Client: The target is a DNA-binding response regulator from Pectobacteriaceae, possibly a single domain: MHSEVPQNEIPTSGGPGLDSQVSDTEILGNIVEEIIQSGHSVSNKAIIAKLVHKIETEANAAFQEKYRSLLELVVYKTQDDFLI

My starting antibody Fv is: VH: QVQLVESGGGVVRPGRSLRLSCAASGFTFSSYDMNWVRQAPGKGLEWVAYISDDGSSKYYRDSVKGRFTISRDDSKNTLYLQMNSLRTEDTAVYYCARAAGNPQPGGYTLLILDVWGLGTTVTVSS VL: DIVMTQSPLSLSVTPGEPASISCRSSQSVQAFDGLNALDWYLQKPGHSPQLLIYLASRRASGVPDRFSGSGSGTEYTLKISRVEAEDVGVYYCMQSKQTPYTFGQGTKLEIK

Predicted starting complex, target first:
């Protein structure tokens, strides 16, 4: 187990939390990279599908919560585009 | 084996027209945004035009606006550039390039030109 | 228009030595979601361009790990830890934050 020193002083459960919002940007970049490497086009739908799969398969509660937070962000952006 | 092959280049006099084609293979063409990028002899790269995957959005650099039209025919897996009123400064190698696409919160386009064609040469001279 | 300025415009490197190329933008190319809309391309002599680095720091498929990218906002760097003969060509940065999409003027890498 390697752990980084937690940057957030208020962990929710299950161990060290992820770092700042730079960590959220890193997760999004990783998802973009995964989609590109699989030979698929990056789209809101493709990112949503990846996030849903990661939520379904992630055992670590802190990472799962990060994925949910990102999913909500992407879904809100997609809904805004639809409504406009 | 993802591949892009341009055609339709040639030598023409100023004021004439050419239509470039870009044949795509090895990937789902209709799922990707597409671009034209050009390179004048001995010069750097210059973005020319963009078309979204569904064809609903098109962008052009100012120097070609009103003269060039980007289009796509997904049933033929082909990207086009119609170039009207050609000028000597349009002389270049023209590349088609596939954008990896993106979700763009906030409405901008993020290009990642992950596949490039071989290029086709356009020479405009008197 | 966002102007992309590369430095140096030409560089000559002994094989096995490192190389570093700078790209500076006239305004931030970081999108509001934090992603850096800055990519690096290599054009080898007689070839079409190929993607090296996307989102400032991510290597494209098949690109060796001796290539790395870094930076944010207005300043970006491409590094080659150990230059090889196959690395010769012209390197371009490109911003895709806003239209018109713009390239740097290019950096020619040669072997000494």
């Amino acid at each position: 187990m390697h752990s980084e020193v937690p940057q957030n002083e208020i962990p929710t459960s299950g161990g060290p939390g992820l770092d700042s919002q730079v960590s959220d940007t890193e997760i999004l970049g990783n998802i973009v990279e995964e989609i590109i490497q699989s030979g698929h086009s990056v789209s809101n739908k493709a990112i949503i599908a990846k996030l849903v799969h990661k939520i379904e398969t992630e055992a670590n509660a802190a990472f799962q919560e990060k994925y949910r937070s990102l999913l909500e962000l992407v879904v809100y952006k997609t809904q805004d585009d639809f409504l406009i | 084996q993802v591949q892009l092959v341009e055609s339709g280049g040639g030598v023409v006099r100023p004021g004439r027209s050419l239509r470039l084609s870009c044949a795509a293979s090895g990937f789902t063409f209709s799922s990707y945004d597409m671009n034209w990028v050009r390179q004048a002899p001995g010069k750097g790269l210059e973005w020319v035009a963009y078309i979204s995957d569904d064809g609903s959005s098109k962008y052009y650099r100012d120097s070609v606006k009103g003269r060039f039209t980007i289009s796509r025919d997904d049933s033929k897996n082909t990207l086009y550039l119609q170039m009207n009123s050609l000028r000597t400064e349009d002389t270049a190698v023209y590349y088609c390039a596939r954008a990896a696409g993106n979700p763009q919160p906030g409405g901008y386009t993020l290009l990642i030109l992950d596949v490039w064609g071989l290029g086709t040469t356009v020479t405009v001279s008197s | 228009d966002i102007v992309m300025t590369q430095s140096p415009l030409s560089l000559s490197v002994t094989p096995g030595e490192p190389a570093s190329i700078s790209c500076r933008s006239s305004q931030s190319v970081q999108a509001f979601d934090g992603l850096n809309a800055l990519d690096w391309y290599l054009q080898k002599p007689g070839h079409s361009p190929q993607l090296l680095i996307y989102l400032a720091s991510r290597r494209a498929s098949g690109v060796p790990d001796r290539f790395s990218g870094s930076g944010s906002g207005t300043e970006y760097t491409l590094k080659i830890s150990r230059v090889e003969a196959e690395d010769v060509g012209v390197y371009y940065c490109m911003q895709s934050k806003q239209t018109p999409y713009t390239f740097g003027q290019g950096t020619k890498l040669e072997i000494k």

Where does it sit?

Consultant: On helical surfaces including target T25, E33, I36 and K77, and on the loop from G39 to S43. HC and LC mark the antibody's heavy and light chains, each numbered sequentially. Every structure and change in binding here is predicted, not measured.

Client: Does HC G101R with HC P103M improve recognition of the target?

Consultant: No, predicted recognition worsens sharply. HC G101 grazes target V42, while HC P103 rests against V42, S43, N44 and I47. The mutant has no reliable pose, and neither substitution can be blamed alone.

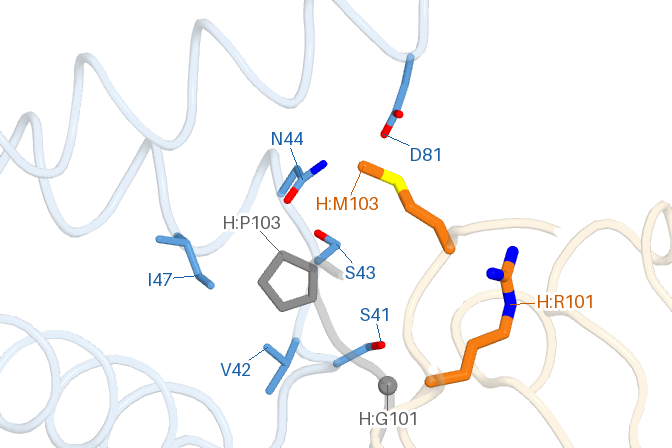
HC G101R and P103M overlaid on the earlier pose near target V42 and I47, with old side chains gray, new ones orange and target residues blue. Throughout, dashed lines are the polar contacts of just the one model drawn; the discussion ignores those that don't recur across predictions.

Client: What's HC A100Y likely to do to binding?

Consultant: Likely diminish it. The alanine touches target I36 and pairs backbones with V42. The mutant's placement is uncertain, but a ring may be too bulky for that close approach.

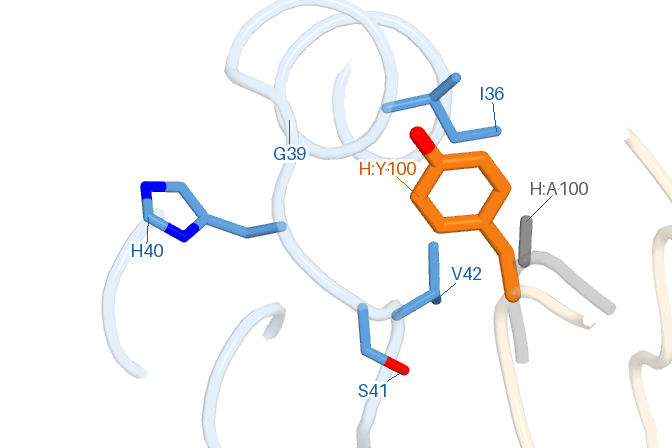
HC A100Y beside target I36 and V42.

Client: Is the mutant with HC G101F and LC Y54N worse at binding than the incumbent?

Consultant: Yes, it's predicted to be far worse. It enlarges the glycine beside target V42 and removes a ring lying against target E33 and I36. With no dependable structure, either could be responsible.

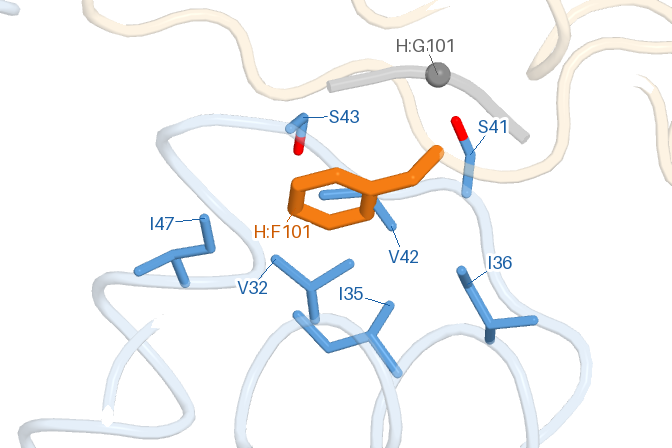
HC G101F overlaid on the earlier pose near target I36 and V42.

Client: If LC Y54R were built, would it beat the incumbent?

Consultant: Probably not; it's expected to fall far short. Arginine could in principle pair with target E33, yet no convincing pose emerges. Tyrosine's flat ring may fit better over E33 and I36.

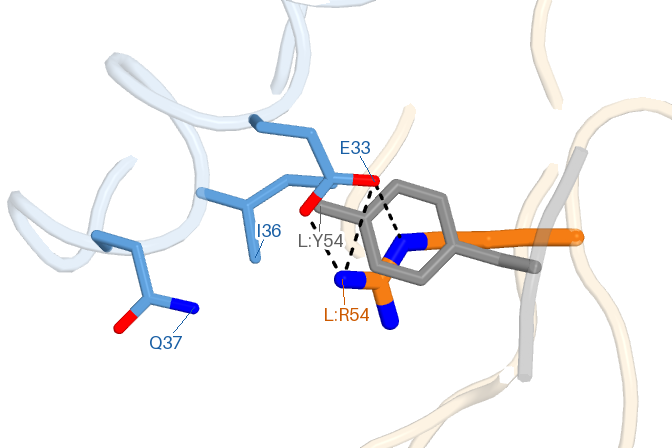
LC Y54R beside target E33, I36 and Q37.

Client: Give me a call on HC Q104Y: keep, cut, or indifferent?

Consultant: Keep; predicted binding improves, making this the incumbent. Glutamine only skims target N44, and tyrosine only skims target L28 and V74. A ring may suit those nonpolar neighbours, though such light contacts explain little.

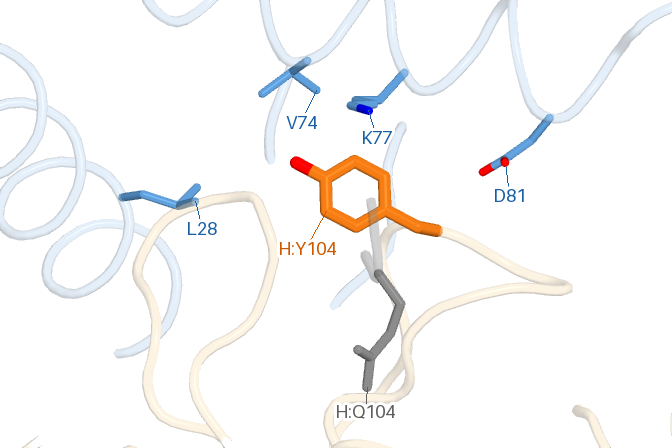
HC Q104Y near target L28 and V74.

Client: In what direction, if any, would LC Y54W move binding?

Consultant: Steeply downward, by prediction. Tryptophan still covers target E33 and I36 and reaches V32, and LC R58 gains a hydrogen bond to target G29's backbone. But LC L55 loses its contact with V32. The larger ring may displace its neighbour, so added contacts need not mean a better fit.

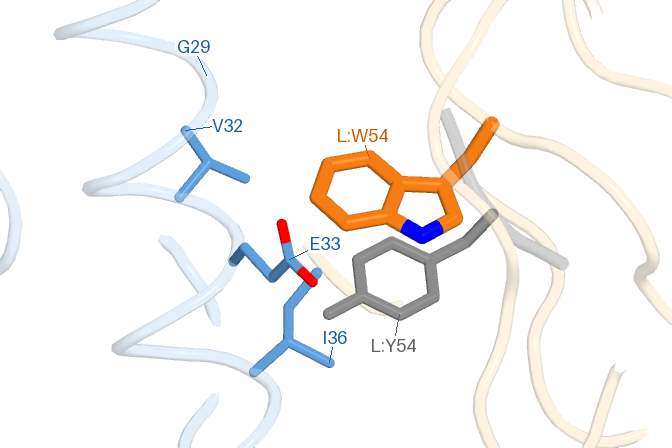
LC Y54W beside target V32, E33 and I36.

Client: Does HC N102L with LC R58N confer better recognition?

Consultant: No, computed recognition is much poorer. HC N102 pairs backbones with target V42. LC R58 forms a salt bridge with target E33 and hydrogen bonds to N30 and E26's backbone. Asparagine lacks that reach and charge, but the mutant can't be placed reliably, and the two effects can't be separated.

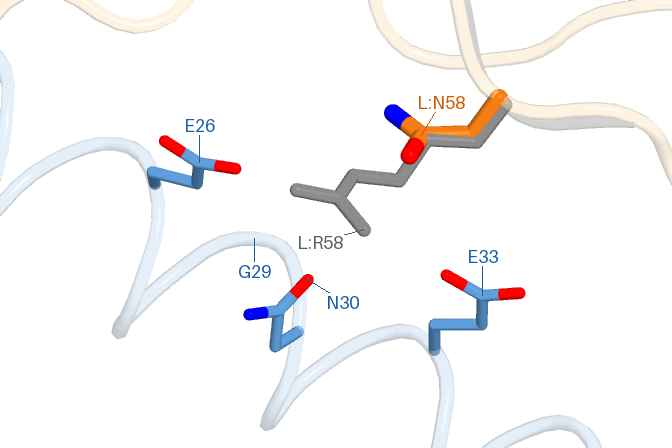
LC R58N overlaid on the earlier pose near target E26, N30 and E33.

Client: What's HC Y104N likely to do?

Consultant: Likely weaken binding. Faint contact with target L28 and V74 gives way to faint contact with N44 and D81. As with glutamine, an amide seems less suitable here than a ring.

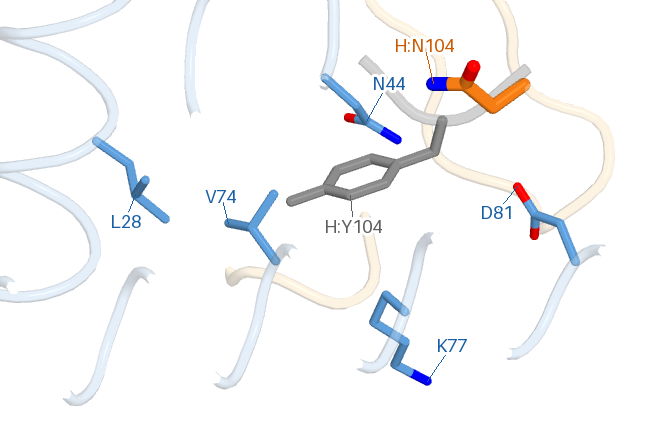
HC Y104N among target L28, N44, V74 and D81.

Client: Is HC Y32T with LC R58Q worse than the incumbent?

Consultant: Yes, far worse in the predictions. HC Y32 lies against target H40 and S41 and hydrogen-bonds to the backbones of G39 and S41. Threonine is much shorter, and glutamine cannot keep LC R58's salt bridge. Either loss may matter; the pose is unresolved.

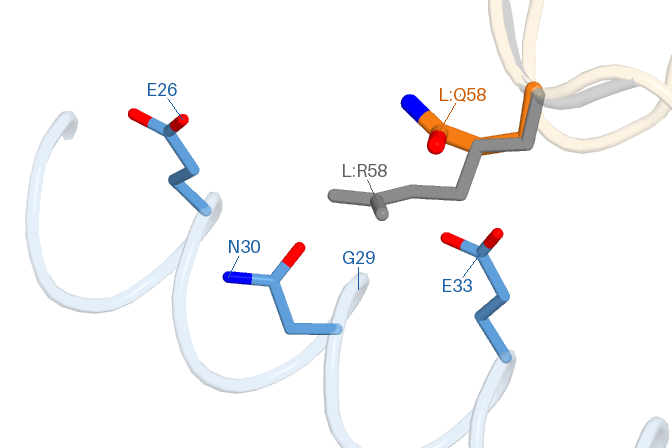
LC R58Q overlaid on the earlier pose near target N30 and E33.

Client: Suppose HC Y32I were built. Would it beat the incumbent?

Consultant: Probably not; modelled binding falls a long way. There's no trustworthy pose, but isoleucine has neither the ring nor the hydroxyl that tyrosine offers the target loop at G39 to S41. Hydrophobicity alone appears insufficient.

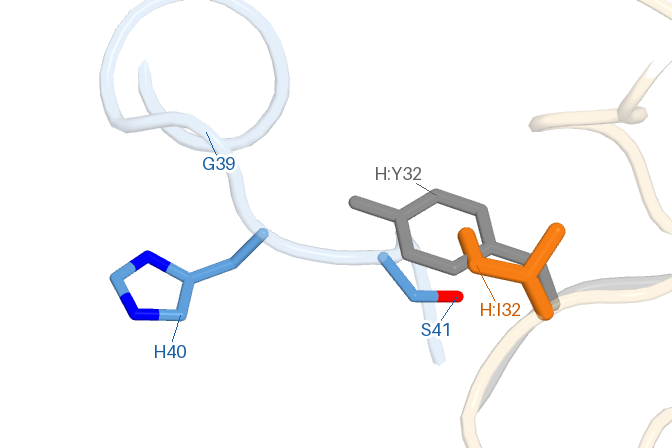
HC Y32I overlaid on the earlier pose near target G39, H40 and S41.

Client: Keep, cut, or indifferent on HC S31M with LC R58H?

Consultant: Cut; predicted binding worsens greatly. HC S31 uses its backbone to bond to target S41, whereas LC R58 uses a long, charged side chain to reach target E33. Histidine, shorter and mostly neutral, is a plausible culprit, but it isn't isolated and the pose is uncertain.

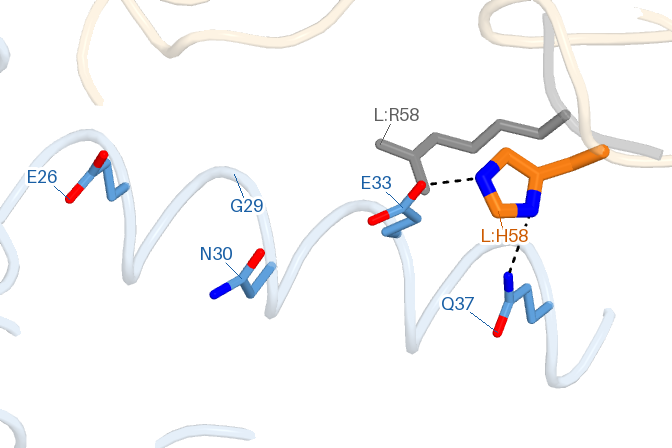
LC R58H beside target E26, N30 and E33.

Client: Which way, if any, would HC N102F move binding?

Consultant: Far downward, as modelled. The asparagine's bond to target V42 runs through the backbone, which phenylalanine also has, yet no credible pose results. Perhaps the bulky ring keeps the backbones from pairing.

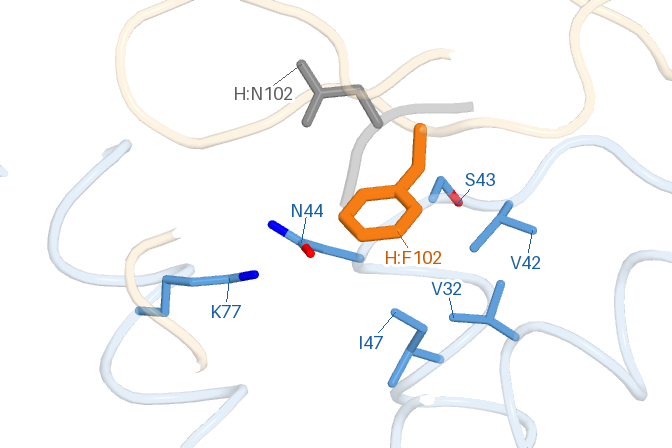
HC N102F near target V42, S43 and N44.

Client: Does HC Y104E improve recognition?

Consultant: No, predicted recognition worsens. Glutamate trades light contact with target L28 and V74 for a hydrogen bond to N44. HC Y108 also meets target K77, and LC R58 bonds to target G29's backbone. Those gains don't explain the decline; losing the ring, or placing a negative charge near target D81, might.

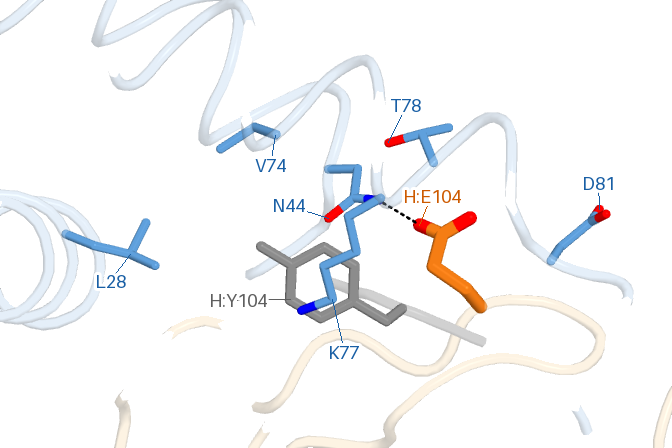
HC Y104E near target N44, K77 and D81.

Client: What are HC P105I and LC D33A together likely to do?

Consultant: Likely enhance binding, so both join the incumbent. Proline just brushes target D81, whereas isoleucine settles against N44 and K77. HC Y104 now leans on target D81, and the backbones of HC Y104 and G106 hydrogen-bond to target N44 and D81, respectively. LC A33 keeps the backbone bond to target T25 but gives up contact with L28. Replacing proline may let the loop reseat, and removing a charge may help near target D24 and E26; the credit can't be divided.

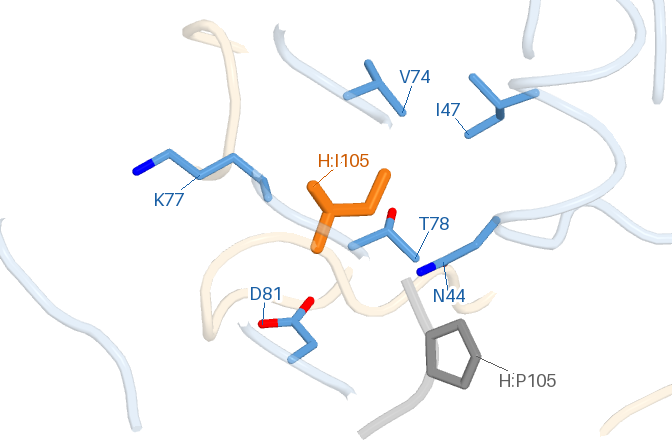
HC P105I near target N44, K77 and D81, with the old binder overlaid on the new pose.

Client: Is the HC S31D mutant worse than the incumbent?

Consultant: No, they're predicted to be comparable, and serine stays. The backbone bond to target S41 survives, which may be why the side chain matters little in this swap. LC R58 loses its bond to target E26's backbone without evident cost.

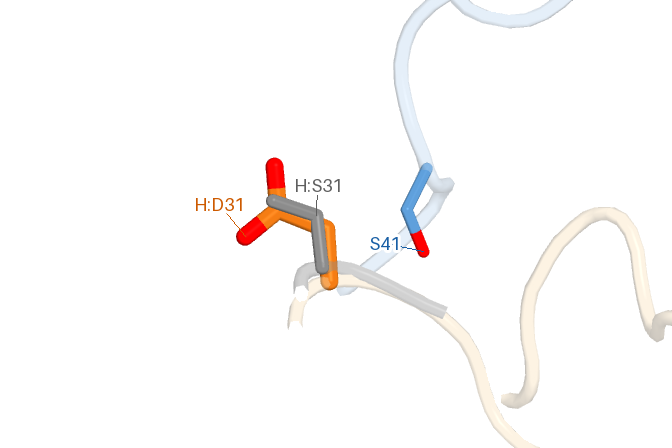
HC S31D beside target S41.

Client: Assuming HC P103L were built, would it beat the incumbent?

Consultant: Most likely, yes, and it's carried forward. Leucine keeps proline's contacts with target V42 and I47, adds S43 and N44, and hydrogen-bonds backbone to backbone with V42. Proline has no backbone NH to donate, which plausibly explains the gain. Nearby, HC N102 meets target S43, HC I105 moves from target N44 to V74, and HC Y32 shifts its hydrogen bond from target G39 to S41 while leaving H40.

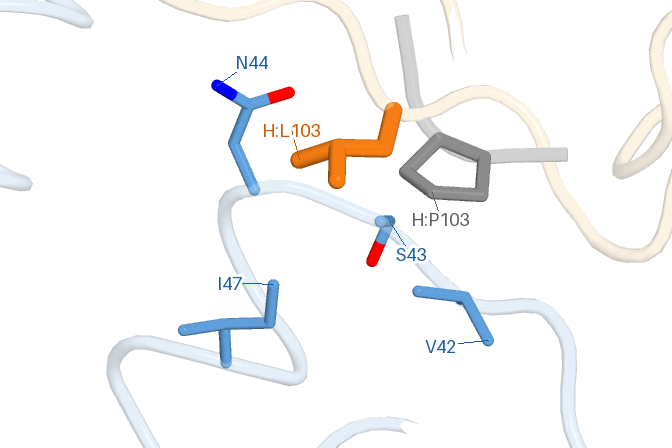
HC P103L against target V42, S43, N44 and I47.

Client: Which design comes out best overall?

Consultant: The one with HC P103L, HC Q104Y, HC P105I and LC D33A, predicted to bind far better than the start, with a confidently modelled interface: VH: QVQLVESGGGVVRPGRSLRLSCAASGFTFSSYDMNWVRQAPGKGLEWVAYISDDGSSKYYRDSVKGRFTISRDDSKNTLYLQMNSLRTEDTAVYYCARAAGNLYIGGYTLLILDVWGLGTTVTVSS VL: DIVMTQSPLSLSVTPGEPASISCRSSQSVQAFAGLNALDWYLQKPGHSPQLLIYLASRRASGVPDRFSGSGSGTEYTLKISRVEAEDVGVYYCMQSKQTPYTFGQGTKLEIK

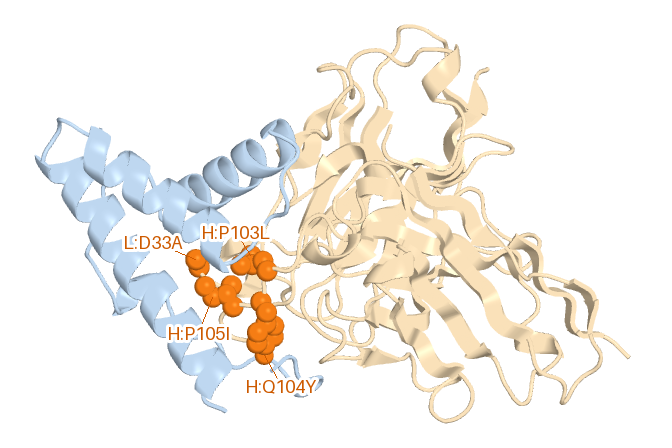
The final complex, with the target pale blue, the binder pale orange and side chains that differ from the start as orange spheres.

Client: So what does this target want from a binder?

Consultant: The predictions favor an HC CDR3 that pairs backbones with target V42 through HC A100, N102 and L103. They prefer compact residues at HC 100 to 102, followed by larger nonpolar or aromatic ones: leucine at 103, tyrosine at 104, and isoleucine at 105, the last supported only alongside LC A33.

Around that core, they favor tyrosine at HC 32 against target S41, tyrosine at LC 54 over target E33 and I36, and arginine at LC 58 for the salt bridge to E33. LC F32 and L55 supply further nonpolar contact.

They argue against rings at HC 100 or 102, amides or glutamate at HC 104, isoleucine at HC 32, and arginine or even tryptophan at LC 54. Replacing HC G101 or LC R58 also looks risky, though that evidence comes only from paired substitutions.